Biochemist: The target is a DUF2202 domain-containing protein from Pseudomonadota: MDQLTDSEIRVLHEALDDEYRAWATYNQVLADFGDVRPFSNIRDAEARHIEALCGLFTRYGLPISENPWPGKVERYPSVRAACEAGVAAEIANGEMYERLLGMTQRPDILIVLQNLCEASQQRHLVAFQRCAQRP

The starting binder is a nanobody, numbered sequentially along its chain: QVQLVETGGGLVQPGGSLRLSCAASGFTFSDYHMGWARQVPGKGLEWVSYILRTGRANYQDSVKGRFTISRDNAKSTVYLQMNSLKPEDTAVYYCATMYLDLDSGELSESWGQGTQVTVSS

A model of the two together, with the target as the first chain:
Amino acid sequence: MDQLTDSEIRVLHEALDDEYRAWATYNQVLADFGDVRPFSNIRDAEARHIEALCGLFTRYGLPISENPWPGKVERYPSVRAACEAGVAAEIANGEMYERLLGMTQRPDILIVLQNLCEASQQRHLVAFQRCAQRP
Amino acid sequence: QVQLVETGGGLVQPGGSLRLSCAASGFTFSDYHMGWARQVPGKGLEWVSYILRTGRANYQDSVKGRFTISRDNAKSTVYLQMNSLKPEDTAVYYCATMYLDLDSGELSESWGQGTQVTVSS
């Protein structure tokens, strides 16, 4: 088992930071508007994604920093606006994962990234699209 | 119960070919990512190739272009076609799968018993 390359370490940090930011963003929406769907379900899913990524950090002996984003994320004037932003964020998240999947050959990392990408594109994006399109 | 059984190992001359098979049972095969690792004499265990449930295949650099991983979901079987074999490919080859539980964040692994591949004159 080889040590991670600098590039692979950056892959893990980039994925974790994005999931950290998503969690903080969706948590801020819940603070501003109450326990509204789909934000409550998706924020909780982001916490599980963070746990999966932290599991990789632990496997490779990498230190885990706290989420830097609480208090530093954008706030929205309405739930609809937040859902529109969620659509854009999940599209960007899918693009990030497609790029990151090309930057490592390690099965454990690839499996985590693939599962998180699928959750984003097949569940979270769809939920935000439905929310953004409500009358 | 997850079971993974490798076949197809043996003795082959340098430049030769072998095809490894891994029959899987005890889980819904099409939902799982599958792969091959090897234990090279005097070295630790190393990943060789992996195929995601999406069909995306990955290879370590030393086998890229020579080895091909594939899967047959109808037969619950993963294959490793090994061409242009070299003495340094001599190892015990293990079929493996990993599963990520998104509820707990736990990544678990299951392994076969291994099959010996020996590349020698």

Where do they meet?

Structural biologist: On a mostly helical surface of the target. Its P107, L110, I111 and V112 offer a nonpolar patch, bordered by polar residues such as R48, R59, E98, N115 and E118. All structures and outcomes here are computed, not measured.

Biochemist: The binder's H33, in CDR1, rests against target I111. Suppose H to L at position 33 were present. Would predicted binding be poorer?

Structural biologist: No, better, and this mutant becomes the running best. Leucine reaches target P107 as well as I111, and probably suits those nonpolar neighbours better than polar histidine does. Several contacts elsewhere shift too.

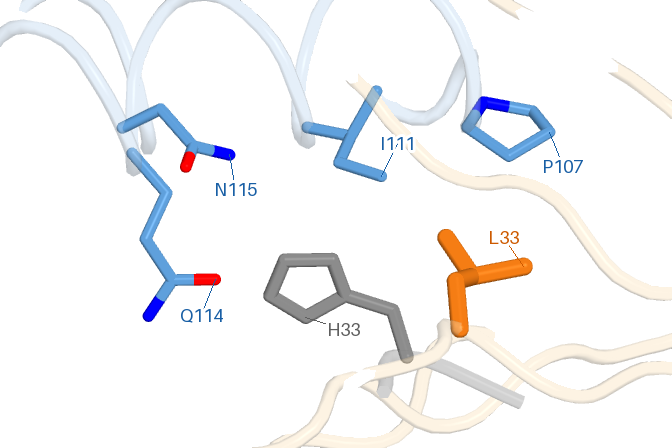
H to L at position 33, with the old side chain gray, the new one orange, and target P107, I111, Q114 and N115 blue. Here and below, any dashes link polar atoms that lie close in one sampled model; the text follows the consensus of the predictions, so the two can differ.

Biochemist: In CDR2, R53 hydrogen-bonds to target N115 and forms a salt bridge with E118. Is R to N at position 53 bad news for predicted binding?

Structural biologist: No, it's neutral news, so arginine stays. Asparagine only grazes target Q114 and E118, suggesting that arginine's bonds add little net benefit.

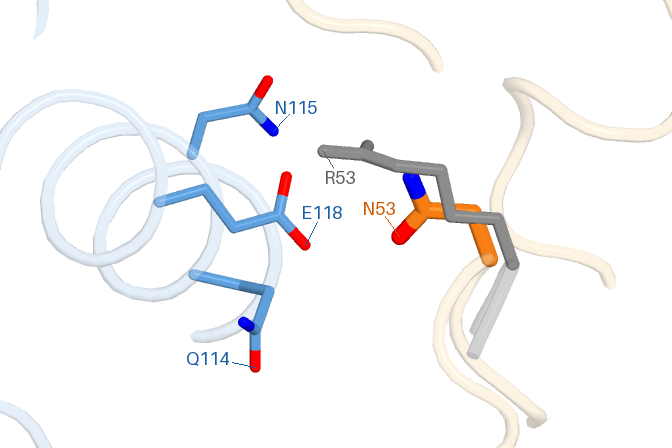
R to N at position 53, near target Q114, N115 and E118.

Biochemist: In CDR3, D103 brushes target R48, and E109 pairs with target R59. True or false: D to L at position 103 with E to K at position 109 strengthens predicted binding.

Structural biologist: False; it gets far weaker, and neither is kept. The mutant has no reliable modelled placement on the target. Removing acids near arginines and adding a positive charge plausibly spoils the charge match, but the blame can't be divided.

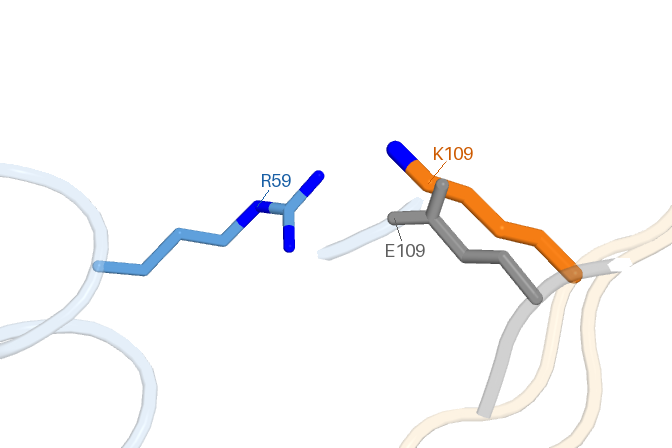
E to K at position 109, beside target R59.

Biochemist: The binder's R56 hydrogen-bonds to the backbone of target L101, and its L102 lies against target N115. Is R to D at position 56 with L to H at position 102 a predicted upgrade?

Structural biologist: No, a downgrade, and both are dropped. Histidine hydrogen-bonds to target N115 and, through a backbone bond, to R48, while aspartate makes no lasting contact. An acid near target E98 or the loss of a nonpolar leucine could be responsible.

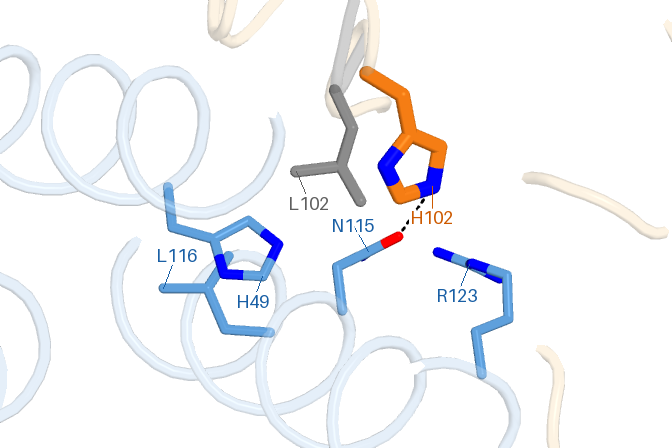
L to H at position 102, among target H49, N115, L116 and R123.

Biochemist: CDR2's N58 only skims target Q105 and L110. True or false: N to S at position 58 would outperform the running best in predicted binding.

Structural biologist: False, the two would tie, and asparagine stays. Serine just brushes target Q105, so there was probably little to lose.

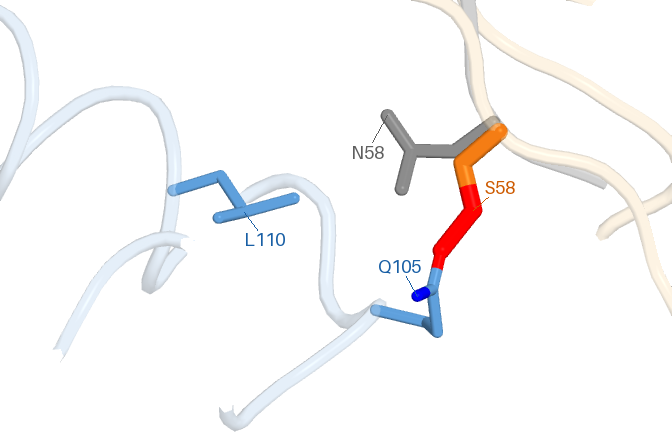
N to S at position 58, near target Q105 and L110.

Biochemist: CDR3's G105 makes faint contact with target E51 and A52. Suppose we had G to P at position 105. Would we expect a poorer binder?

Structural biologist: No, a better one, the new running best. Proline sits against target R48, E51 and A52, while the binder's L102 gains contact with target H49 and L116 and a backbone hydrogen bond to R48. The ring likely adds packing surface and steadies a loop that glycine left flexible.

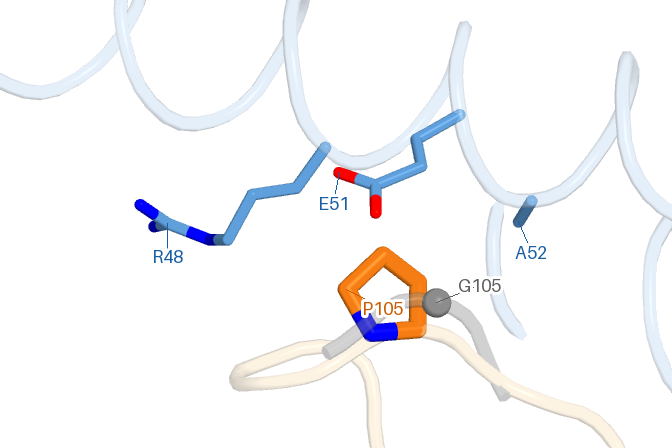
G to P at position 105, beside target R48, E51 and A52.

Biochemist: The binder's L33 covers target P107 and I111. Does L to P at position 33 spell trouble for predicted binding?

Structural biologist: Yes, binding suffers, so leucine stays. Proline keeps target I111 but loses P107. It seems to lack the reach, and may also strain the backbone here.

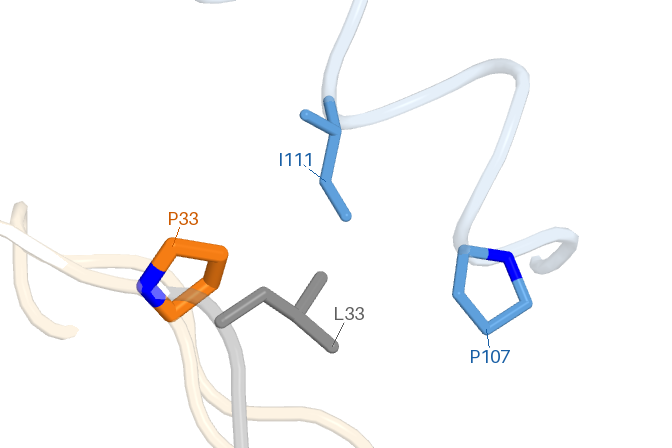
L to P at position 33, beside target P107 and I111.

Biochemist: CDR3's Y99 hardly meets target I111. True or false: Y to Q at position 99 strengthens modelled binding.

Structural biologist: False; it gets weaker, and tyrosine remains. Glutamine has no consistent target contact, and neighbouring binder residues even gain contacts, so the interface doesn't readily explain the drop. Perhaps the ring supports CDR3's shape.

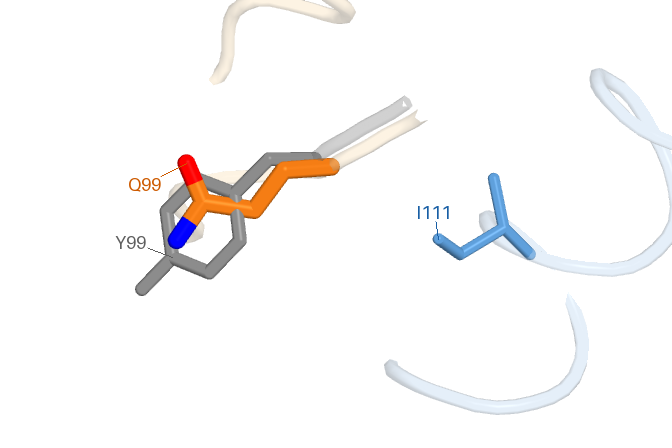
Y to Q at position 99, near target I111.

Biochemist: CDR2's Y50 lies against target Q105, P107 and L110 and hydrogen-bonds to the Q105 backbone. The binder's D103 still brushes target R48. Is Y to F at position 50 with D to E at position 103 a predicted upgrade?

Structural biologist: Yes, an upgrade, and both carry forward. Phenylalanine gives up the hydrogen bond but keeps the packing and adds target R106. Glutamate still only skims R48. A fully nonpolar ring may fit better, though this mutant can't separate the substitutions.

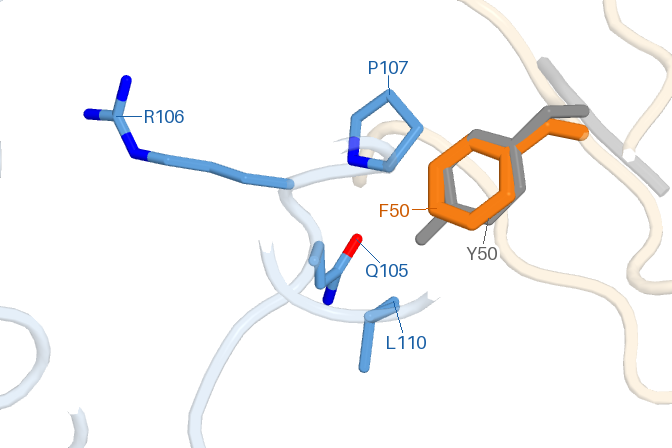
Y to F at position 50, against target Q105, R106, P107 and L110.

Biochemist: The binder's R53 still bonds to target N115 and E118. True or false: R to K at position 53 would be predicted to beat the running best.

Structural biologist: False, they would tie, so arginine stays. Lysine keeps the E118 salt bridge and loses the N115 hydrogen bond, which appears dispensable.

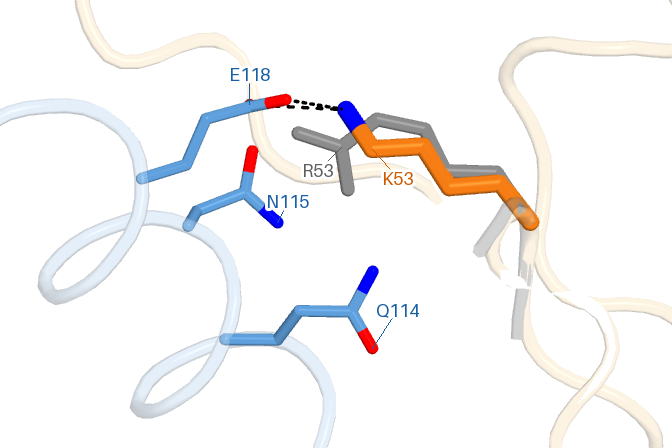
R to K at position 53, near target Q114, N115 and E118.

Biochemist: CDR3's E106 has no lasting contact with the target. Suppose E to R at position 106 were present. Would predicted binding be poorer?

Structural biologist: No, better, giving a new running best. Arginine makes no lasting contact either. Elsewhere, the binder's N58 gains a hydrogen bond to target Q105 and its L100 meets target I111, while its L102 and P105 lose contacts with target R48. The effect may be indirect, through loop shape or overall charge; the contacts don't settle it.

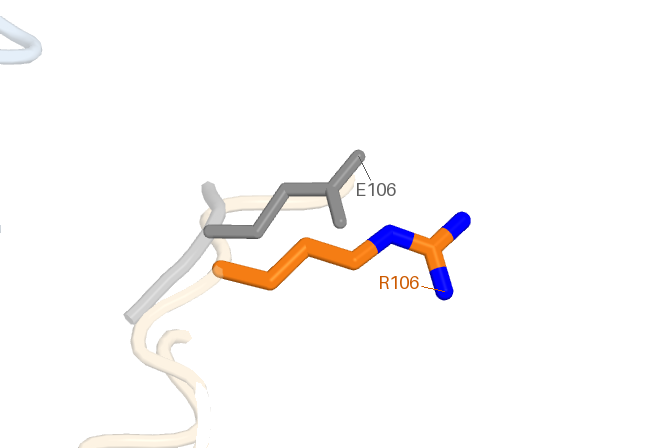
E to R at position 106, with no target residue close enough to draw.

Biochemist: In this background, R53 retains its bonds to target N115 and E118. Is R to K at position 53 now bad news for predicted binding?

Structural biologist: No, neutral again, and it isn't adopted. Lysine pairs with target E118 and leans on Q114, while the binder's L100 loses target I111. Together with the asparagine result, this suggests a tolerant position.

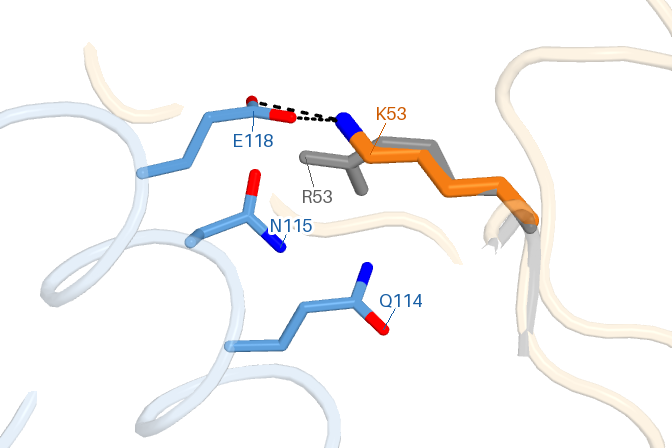
R to K at position 53 in the updated binder, near target Q114, N115 and E118.

Biochemist: The binder's F50 sits on target Q105, P107 and L110. True or false: F to Y at position 50 strengthens predicted binding.

Structural biologist: False; it weakens, so phenylalanine stays. Tyrosine restores the hydrogen bond to the target's Q105 backbone but no longer packs against that residue. The bond may not repay the cost of taking a hydroxyl out of water. This single reversal supports crediting phenylalanine for at least part of the earlier paired gain.

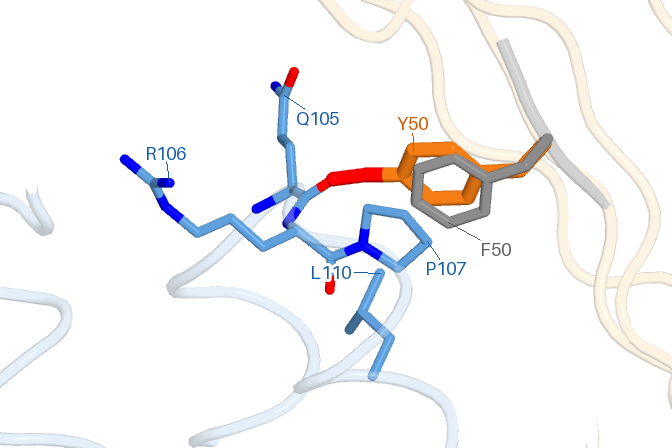
F to Y at position 50, against target Q105, R106, P107 and L110.

Biochemist: The binder's Y99 still just grazes target I111. Is Y to H at position 99 a predicted upgrade?

Structural biologist: No, more of a sidegrade, and tyrosine is retained. Histidine grazes I111 too, with some contacts reshuffled elsewhere. Since glutamine fared worse, an aromatic ring may be what matters.

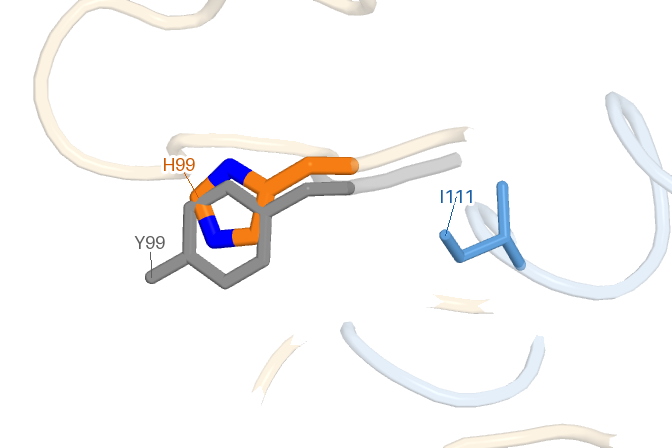
Y to H at position 99, near target I111.

Biochemist: The binder's R56 now forms a salt bridge with target E98 and rests on L101. True or false: R to V at position 56 would outperform the running best in modelled binding.

Structural biologist: False, they would tie, and arginine stays. Valine loses both contacts at no clear cost. That hints that the earlier setback with D56 and H102 came from the added acid or the histidine, rather than from losing arginine.

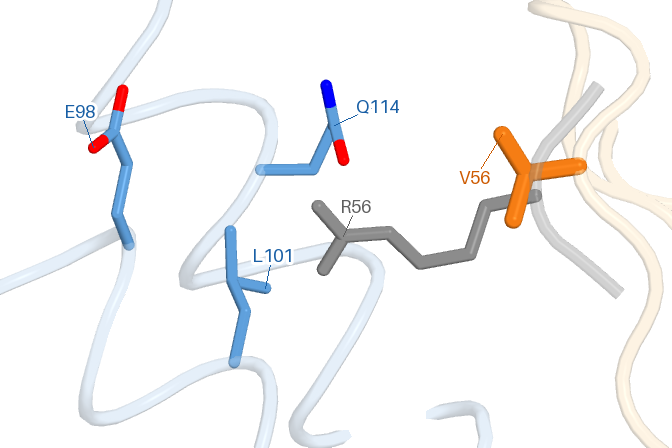
R to V at position 56, near target E98, L101 and Q114.

Biochemist: CDR3's L100 nestles against target I111, V112 and N115. Suppose we had L to T at position 100. Would we expect a poorer binder?

Structural biologist: Yes, a far poorer one, so leucine stays. Threonine still touches target I111 and V112, and trades packing on N115 for a backbone hydrogen bond. Being smaller and more polar, it probably fills this nonpolar spot much less well.

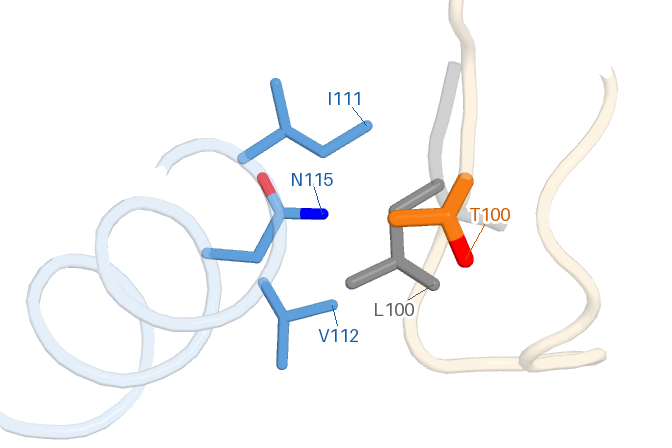
L to T at position 100, against target I111, V112 and N115.

Biochemist: Which design is best overall?

Structural biologist: The one carrying L33, F50, E103, P105 and R106. It is predicted to bind far better than the start, with a confidently modelled interface in which its E103 now forms a salt bridge with target R48. Its sequence is: QVQLVETGGGLVQPGGSLRLSCAASGFTFSDYLMGWARQVPGKGLEWVSFILRTGRANYQDSVKGRFTISRDNAKSTVYLQMNSLKPEDTAVYYCATMYLDLESPRLSESWGQGTQVTVSS

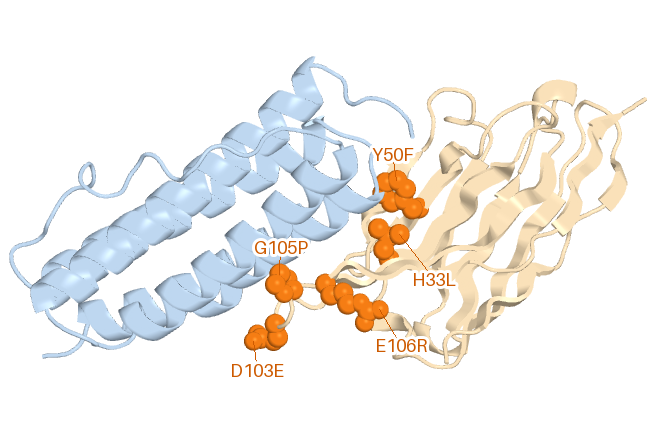
The final complex, with the target pale blue, the binder pale orange and the side chains that differ from the start as orange spheres.

Biochemist: So what does this target want from a binder?

Structural biologist: The predictions favor nonpolar cover for its patch from P107 to V112: leucine at binder positions 33 and 100, and phenylalanine at 50. In CDR3, they favor proline at 105 against target E51 and A52, an aromatic ring at 99, and, for unclear reasons, arginine over glutamate at 106. Acids at binder positions 103 and 109, near target R48 and R59, look worth keeping, though they were only removed together. Positions 53, 56 and 58 tolerate some change, even at the price of a salt bridge. The predictions argue against proline at 33, glutamine at 99, pairing D56 with H102, and trading close nonpolar packing for a hydrogen bond at 50 or 100.